# Reviewing a minibinder against Dictyoglomus FabZ

A loop phenylalanine, surrounded by aromatic side chains of the starting binder, was the landmark of this site on FabZ, the 3-hydroxyacyl-[acyl-carrier-protein] dehydratase of Dictyoglomus. All structures and outcomes here were computed predictions, not measurements.

Target sequence: MREIDILSILPHRFPFLFVDKVIEYKEGESLKAVKNVSYNDYFFIGHFPQRPVMPGVLMVEALAQASGLLLYLTYGEGKDPNSFMAYLAGINNFKFRRNVFPGDVLILEVKIKQTLRNIYKLDTKAFVDDKLVAEGEITIALGG

Starting 75-residue binder: GINLTLEELIEVAEEYLKDGGKYSVWELVDMADKILPKFNDDKDKSEETDKLLDKLLELVLRAIYQEWQRYKKRN

Folding the sequences together gives this model.
């Protein structure tokens, strides 16, 4: 697999970028990405020392960013990423199975399950040490 | 807001999206995390509650995107 330059695709930057690298990509089908969870992640600001746990909603955000990568690589390659518009259209059936802690490597797995015009439904799963930590459906509308 | 109901938190998230509200996006994230069920089990849950939880997630993700847009404009 070729090396994918996330910074050339995703517009997000510190402290809003939650994907560190792509480790697997199957055009039109699926993508796996990595988020290294660190004590120095900005979303731990103001948290008490006894509860350094990654918020579940930020796992969903990481999966949404990975979903955007998959859609850009499949449908947007060659276009200016700033003109490739991807909008959150829905969240369904999210389940949180395990806590995620600083030091964990979060594996983000996203898969296109259904396409209708400019609407894409993706099955998404996150893993730590091969154990499911979160899963759900994300719906993205492409515009532009 | 220490003890907000799910419906009250949805209203807080909607206010945030409208005009920024009184909380930071990171406080909103923390409040949402406190409401989200840890280790969703397979016991029967209200379909209404599940839909509201999905709605809360959607609203908070939109708030994160909106805050990113504001952050980007400062640079």
């Amino acid at each position: 697999m070729r090396e994918i330059d996330i910074l050339s695709i995703l517009p997000h930057r510190f402290p809003f970028l939650f994907v560190d690298k792509v480790i697997e990509y199957k055009e039109g089908e699926s993508l796996k990405a990595v988020k290294n969870v660190s004590y120095n992640d900005y979303f731990f600001i103001g948290h008490f020392p006894q509860r350094p746990v990654m918020p579940g909603v930020l796992m969903v955000e990481a999966l949404a960013q990975a979903s955007g990568l998959l859609l850009y690589l499949t449908y947007g390659e060659g276009k200016d990423p700033n003109s490739f518009m991807a909008y959150l259209a829905g969240i369904n059936n999210f389940k949180f199975r395990r806590n995620v802690f600083p030091g964990d490597v979060l594996i983000l797995e996203v898969k296109i399950k259904q396409t209708l015009r400019n609407i894409y439904k993706l099955d998404t799963k996150a893993f730590v040490d091969d154990k499911l930590v979160a899963e759900g459906e994300i719906t993205i509308a492409l515009g532009g | 807001g220490i003890n907000l109901t799910l419906e009250e938190l949805i209203e807080v998230a909607e206010e945030y999206l409208k005009d920024g509200g009184k909380y930071s996006v990171w406080e909103l994230v923390d409040m949402a995390d406190k409401i989200l069920p840890k280790f969703n089990d397979d016991k029967d849950k209200s379909e209404e509650t599940d839909k509201l939880l999905d709605k809360l997630l959607e609203l908070v993700l939109r708030a994160i995107y909106q805050e990113w847009q504001r952050y980007k404009k400062r640079n």

The binder's second and third helices spanned the target from that landmark, Phe16, to Phe96. Each step mutated the incumbent, the best binder design so far, and was compared with it.

## Aspartate 33 to glutamate

This mutation was predicted to be tolerated, without displacing the incumbent. The longer acid on helix 2 still lay against target Pro55 and hydrogen-bonded to the Gly56 backbone, suggesting some latitude in length.

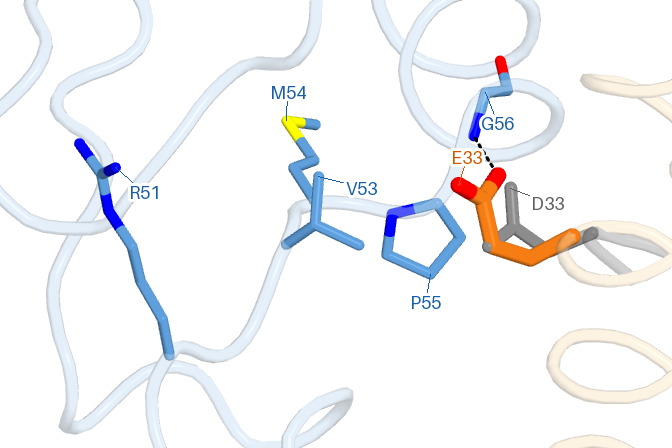
Aspartate 33 to glutamate (old side chain gray, new orange) beside target Pro55 and Gly56 (blue). These views use one predicted model apiece and draw its polar contacts as dashes; some don't hold up in repeat predictions, and the text doesn't count them.

## Leucine 57 to isoleucine, glutamate 58 to leucine, isoleucine 64 to leucine, tyrosine 71 to tryptophan

These helix 3 mutations gave a better predicted binder, which became the incumbent. Binder Leu58 reached beyond target Ile91 to Leu88 and Gly90, and binder Leu64 added target Leu58. Binder Ile57 gave up target Phe94, while Trp71 stayed on target Pro15 and Phe16. Fuller nonpolar coverage may have helped, but no mutation was tested alone.

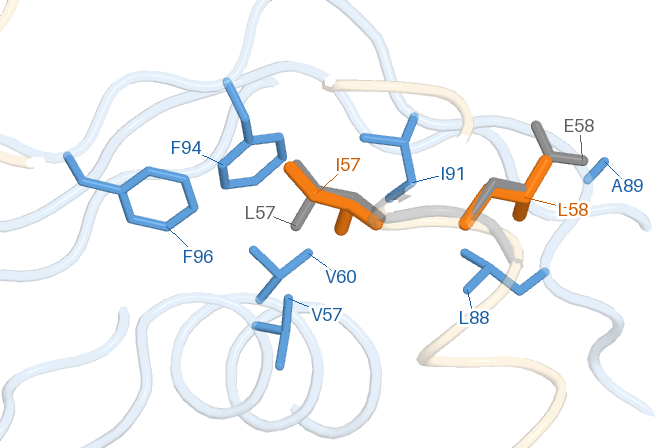
Leucine 57 to isoleucine and glutamate 58 to leucine, near target Leu88, Ile91 and Phe96.

## Aspartate 33 to tyrosine, aspartate 54 to glutamate

The pair was predicted to be severely damaging and was dropped. Binder Tyr33 met target Val53 but lost the Gly56 hydrogen bond. On helix 3, Glu54 bonded to the target backbone at Asn93 but no longer at Phe94. Either loss could have mattered.

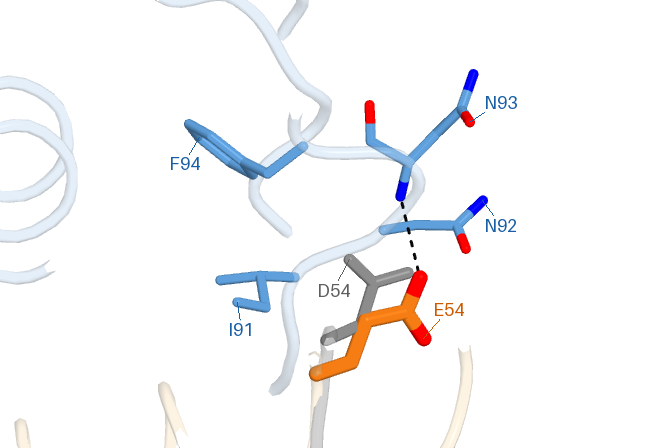
Aspartate 54 to glutamate, beside target Asn93 and Phe94.

## Aspartate 54 to phenylalanine, leucine 58 to glutamate, tryptophan 68 to phenylalanine, tryptophan 71 to tyrosine

The result was a poorer predicted binder and was not kept. Binder Phe54 lacked the aspartate's hydrogen bonds, and Glu58 made no lasting contact. The binder also shifted, moving Phe68 and Tyr71 off target Phe16 toward Tyr42 and Ile45, respectively.

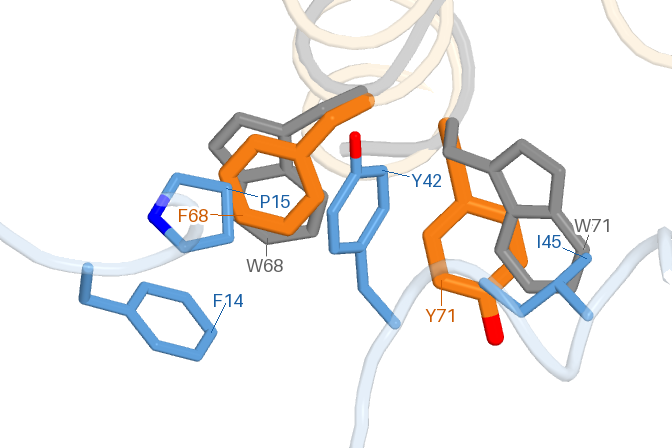
Tryptophan 68 to phenylalanine and tryptophan 71 to tyrosine near target Tyr42 and Ile45, with the old binder overlaid on the new pose.

## Aspartate 30 to phenylalanine

This mutation was predicted to be advantageous and was carried forward. The helix 2 aspartate had hydrogen-bonded to target His47; the ring instead nestled against Phe43, Phe44, Gly46, His47 and Pro55. Binder Trp26 also gained target Phe18 and Ile45. Covering this largely nonpolar patch apparently outweighed the lost bond.

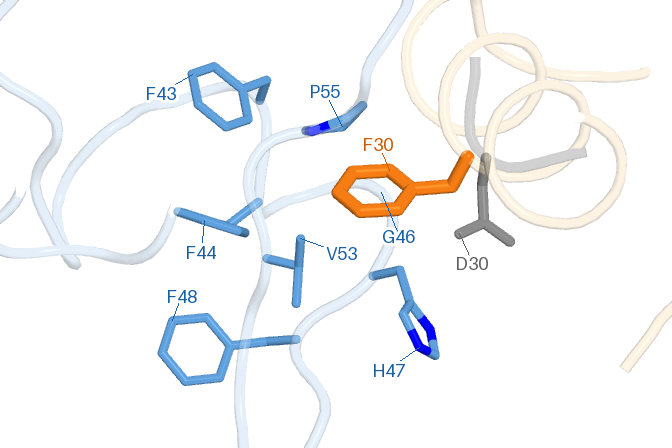
Aspartate 30 to phenylalanine, among target Phe43, Phe44, His47 and Pro55.

## Aspartate 33 to proline, aspartate 54 to asparagine

A far poorer predicted binder emerged, so the incumbent stayed. Binder Pro33 lost the bond to target Gly56 and may have strained helix 2. Binder Asn54 kept its bond to target Phe94 but not Asn93, perhaps because an amide accepts hydrogen bonds less readily than a carboxylate.

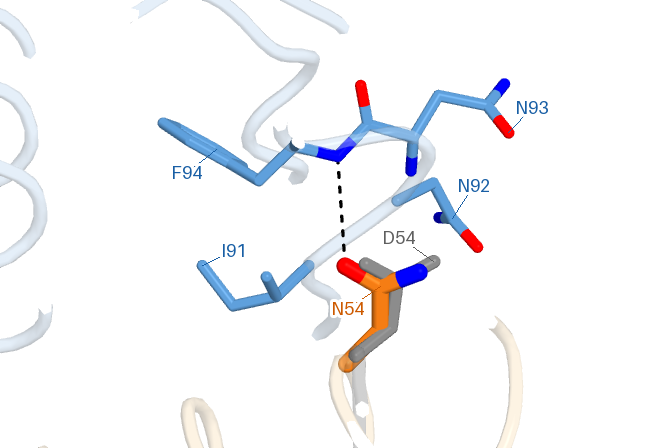
Aspartate 54 to asparagine, beside target Asn93 and Phe94.

## Valine 29 to tyrosine, isoleucine 57 to tyrosine, glutamate 67 to tyrosine, tryptophan 68 to isoleucine

Together these were predicted to be highly damaging and were discarded. The binder could not be placed reliably, leaving no new contacts to interpret. Crowding was plausible, since its Val29 and Ile57 had already rested against target Pro55 and Ile91, respectively.

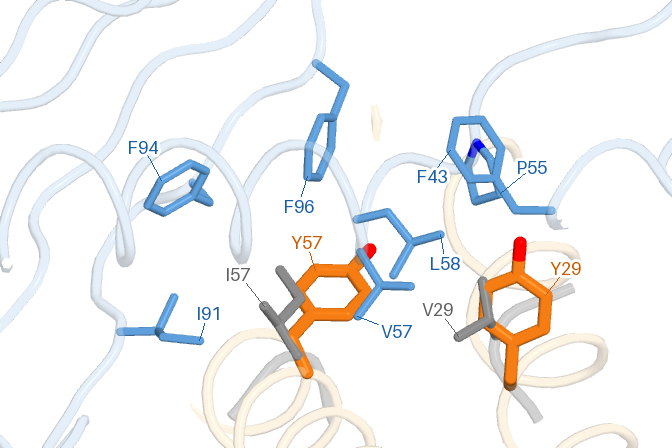
Isoleucine 57 to tyrosine and valine 29 to tyrosine, with target Pro55, Val57 and Ile91.

## Aspartate 54 to tryptophan, leucine 61 to methionine

This step produced a poorer predicted binder and was set aside. Binder Met61 kept the leucine's main partners and added target Ile91. Binder Trp54 lay along target Ile91 to Phe94 without the backbone hydrogen bonds, which seemed the likelier cost.

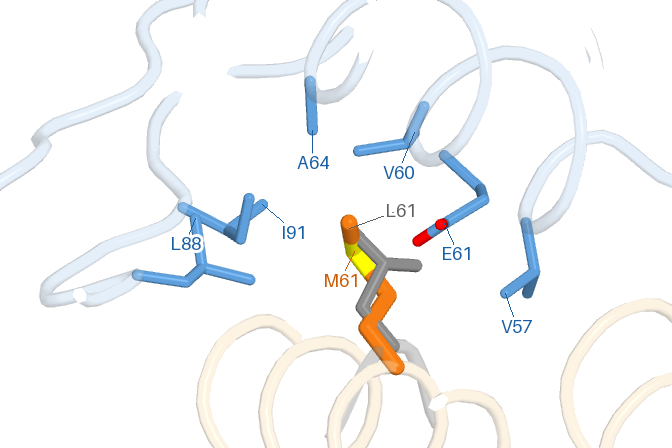
Leucine 61 to methionine, near target Val60, Glu61, Leu88 and Ile91.

## Proline 37 to valine, tryptophan 68 to methionine

The pair made a better predicted binder and took over as incumbent. Binder Met68 kept target His12 and Phe16 but released Pro11 and Arg13, while binder Lys72 gained a hydrogen bond to the Pro11 backbone. Binder position 37 made no persistent contact either way, though removing proline may have steadied helix 2. Their contributions were not separated.

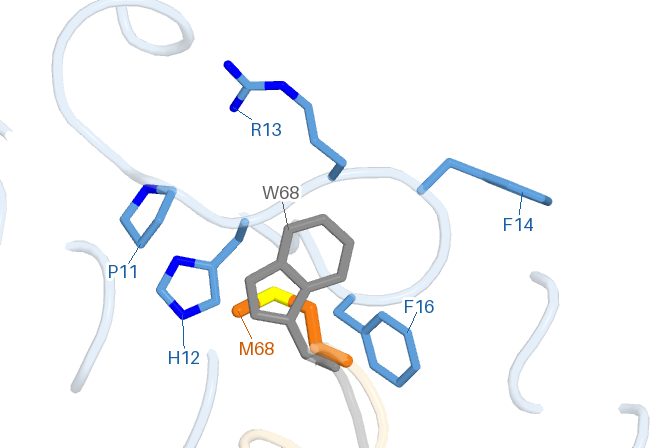
Tryptophan 68 to methionine, beside target Pro11, His12 and Phe16.

## Leucine 36 to proline, lysine 45 to asparagine

Predicted to be damaging, these mutations were left behind. Binder Pro36 lost target Phe96, and binder Asn40 lost its bond to that residue's backbone. Proline may have distorted helix 2, outweighing any relief from removing the binder loop's positive charge near target Lys95.

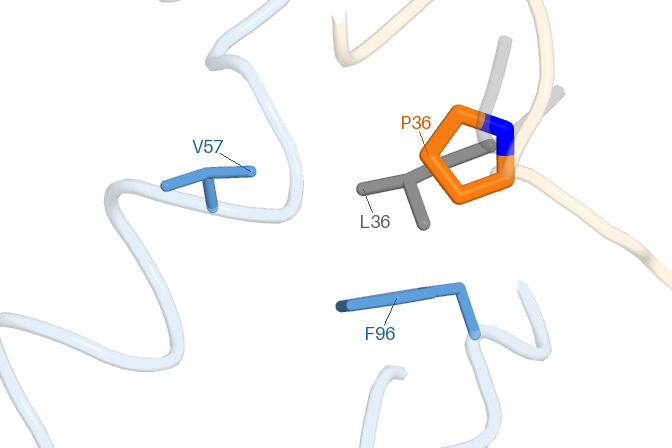
Leucine 36 to proline, near target Val57 and Phe96.

## Leucine 36 to methionine, isoleucine 57 to leucine, valine 60 to alanine, glutamate 67 to aspartate

This combination was a much poorer predicted binder and was rejected. Binder Met36 and Leu57 gained target Phe94, but binder Ala60 only grazed target Val57. The binder moved, taking Asp67 and Trp26 off target Phe16, possibly because the shortened side chains no longer braced it.

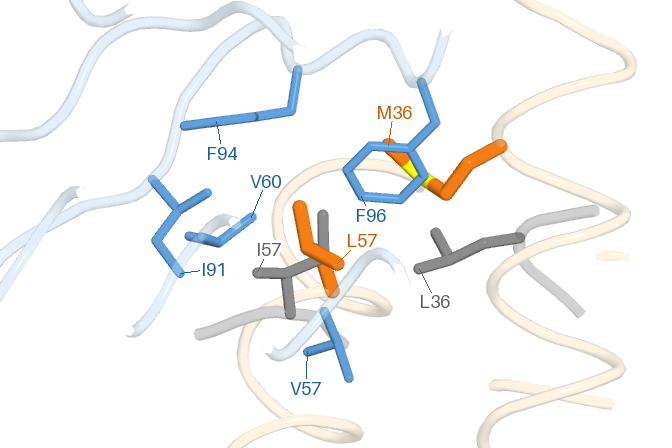
Isoleucine 57 to leucine and leucine 36 to methionine, near target Phe94 and Phe96.

## Leucine 58 to valine

Predicted binding was essentially unchanged, and leucine stayed. Binder Val58 held target Ile91 and traded Leu88 for Gly90, suggesting that either aliphatic side chain suited this strand.

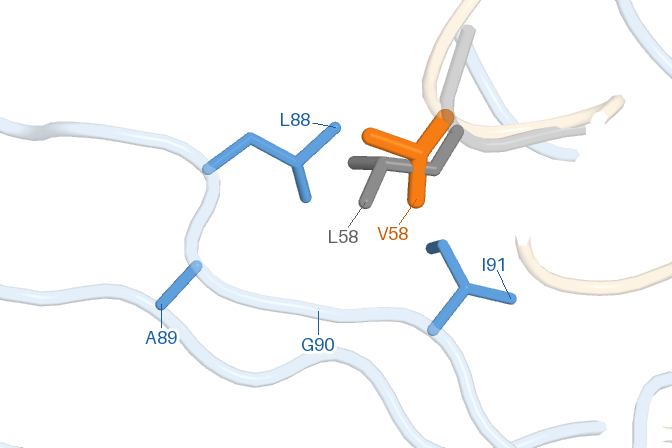
Leucine 58 to valine, along target Leu88 to Ile91.

## Leucine 36 to alanine, aspartate 54 to proline, glutamate 67 to tyrosine, lysine 72 to leucine

The set was predicted to be very damaging and went no further. Binder Pro54 and Leu72 could not supply their predecessors' hydrogen bonds to the target backbone. Binder Ala36 still touched target Phe96, but the binder shifted, and its Trp26 and Tyr67 left target Phe16.

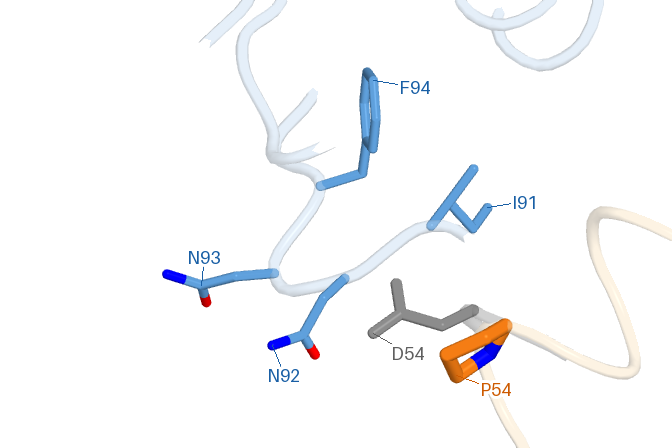
Aspartate 54 to proline, beside target Ile91 to Phe94.

## Phenylalanine 30 to methionine, aspartate 41 to alanine

The pair was predicted to be tolerated, leaving the incumbent in place. Binder Met30 retained target Phe44, His47 and Pro55, apparently enough of the ring's footprint. Position 41, in a binder loop, had no stable target partner before or after.

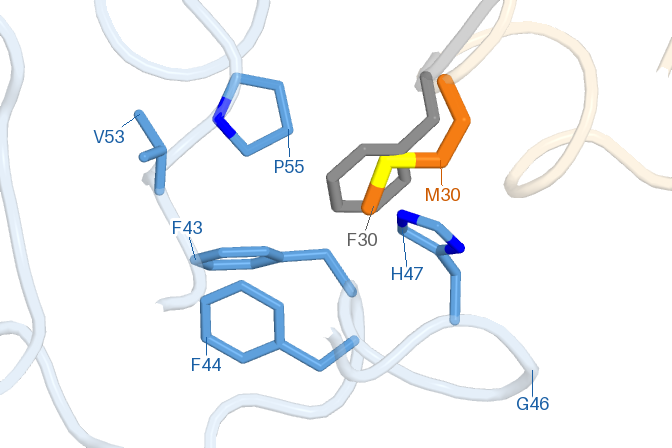
Phenylalanine 30 to methionine, near target Phe44, His47 and Pro55.

## Alanine 13 to valine, lysine 45 to arginine

An equivalent predicted binder resulted and was not adopted. Position 13 on helix 1 remained outside the interface, and binder Arg45 preserved the positive charge near target Lys95.

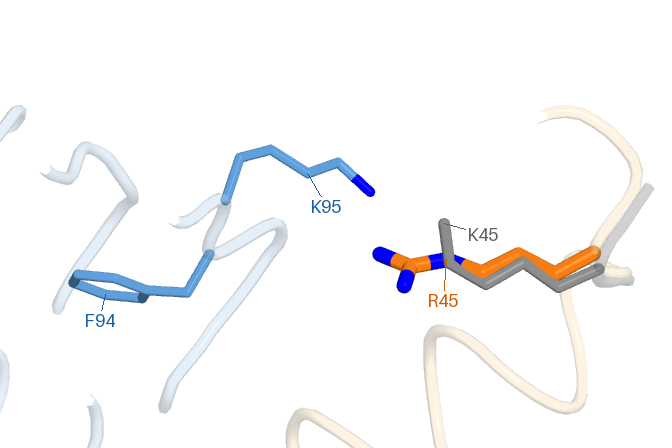
Lysine 45 to arginine, near target Phe94 and Lys95.

## Phenylalanine 30 to leucine, aspartate 33 to phenylalanine

This design was a poorer predicted binder, so the incumbent held. Binder Leu30 kept only target His47, while binder Phe33 exchanged the hydrogen bond to target Gly56 for contact with Val53. Both thinner packing and the missing bond may have contributed.

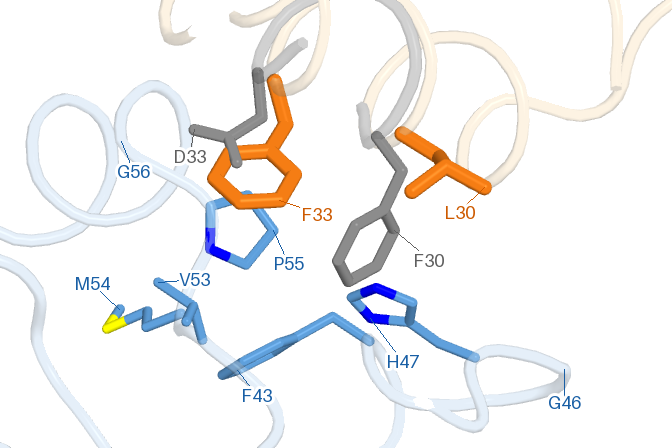
Phenylalanine 30 to leucine and aspartate 33 to phenylalanine, near target His47, Val53 and Gly56.

## Phenylalanine 30 to histidine, arginine 62 to phenylalanine, glutamate 67 to methionine, lysine 72 to phenylalanine

These mutations were predicted to be strongly damaging and were not retained. Binder His30 hydrogen-bonded to target His47 and the Phe43 backbone but lost Phe44 and Pro55. On helix 3, Met67 stayed on target Phe16, while Phe62 forfeited bonds to target Tyr87 and Leu88, and Phe72 the bond to target Pro11. The new contacts apparently did not compensate.

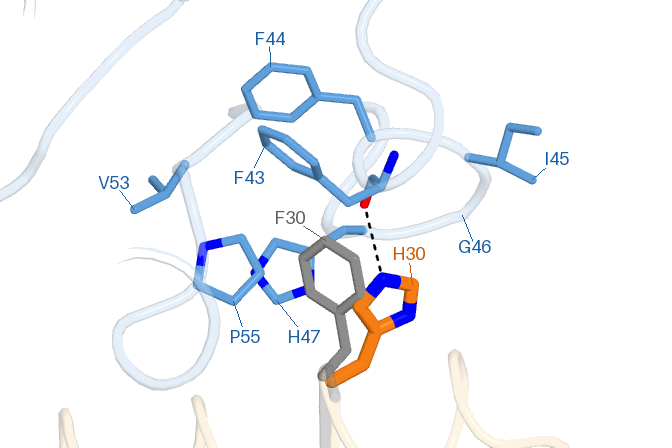
Phenylalanine 30 to histidine, beside target Phe43 and His47.

## Valine 29 to tyrosine

Alone, this helix 2 mutation gave a poorer predicted binder, and valine remained. Binder Tyr29 left target Val57 and reached Phe43, while binder Trp26 lost target Phe18, Phe43 and Ile45. The bulky ring probably competed with the tryptophan for space.

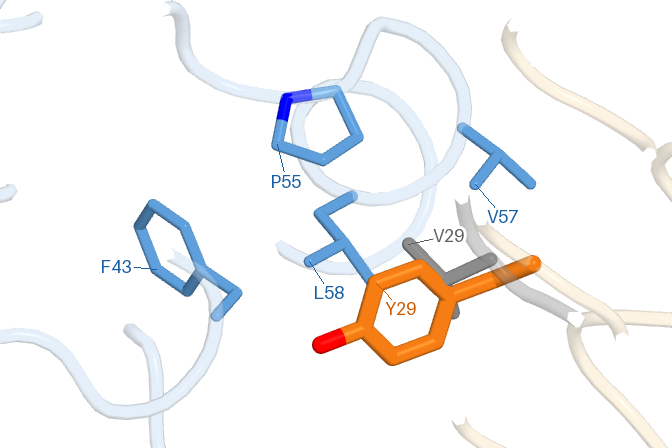
Valine 29 to tyrosine, among target Phe43, Pro55, Val57 and Leu58.

## The resulting design and what the predictions favored

The best design, a far better predicted binder than the start, carried the new residues Phe30, Val37, Ile57, Leu58, Leu64, Met68 and Trp71, and its interface was modelled with confidence.

Final sequence: GINLTLEELIEVAEEYLKDGGKYSVWELVFMADKILVKFNDDKDKSEETDKLLDKLILLVLRALYQEMQRWKKRN

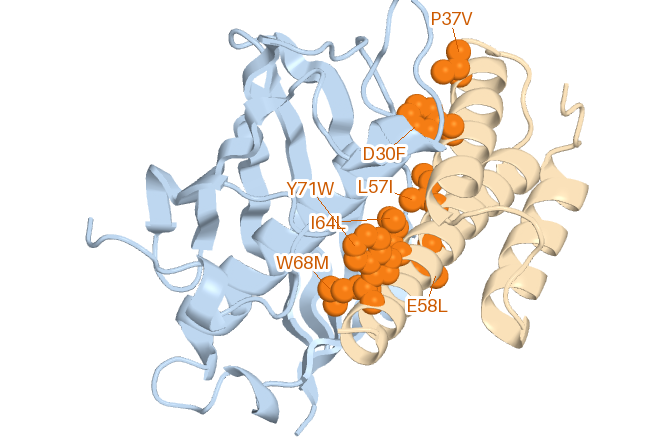
The final complex, with the target pale blue, the binder pale orange and mutated side chains as orange spheres.

On helix 2, the predictions favored phenylalanine or methionine at position 30 against target Phe44, His47 and Pro55, a compact valine at 29 beside the never-mutated Trp26, and an acid at 33 for the target Gly56 backbone. Binder Leu36 and Asn40 held target Phe96.

On helix 3, where the evidence came mostly from combined mutations, they favored aspartate at 54 for the target Asn93 and Phe94 backbone, aliphatic side chains at 57, 58, 60, 61 and 64, and Glu67, Met68 and Trp71 around target Phe16. Binder Arg62 and Lys72 supplied further hydrogen bonds.

The predictions argued against tyrosine at binder position 29 and, less directly, against new prolines in the contacting helices, shifts away from target Phe16, and trading hydrogen bonds to the target backbone for hydrophobic bulk.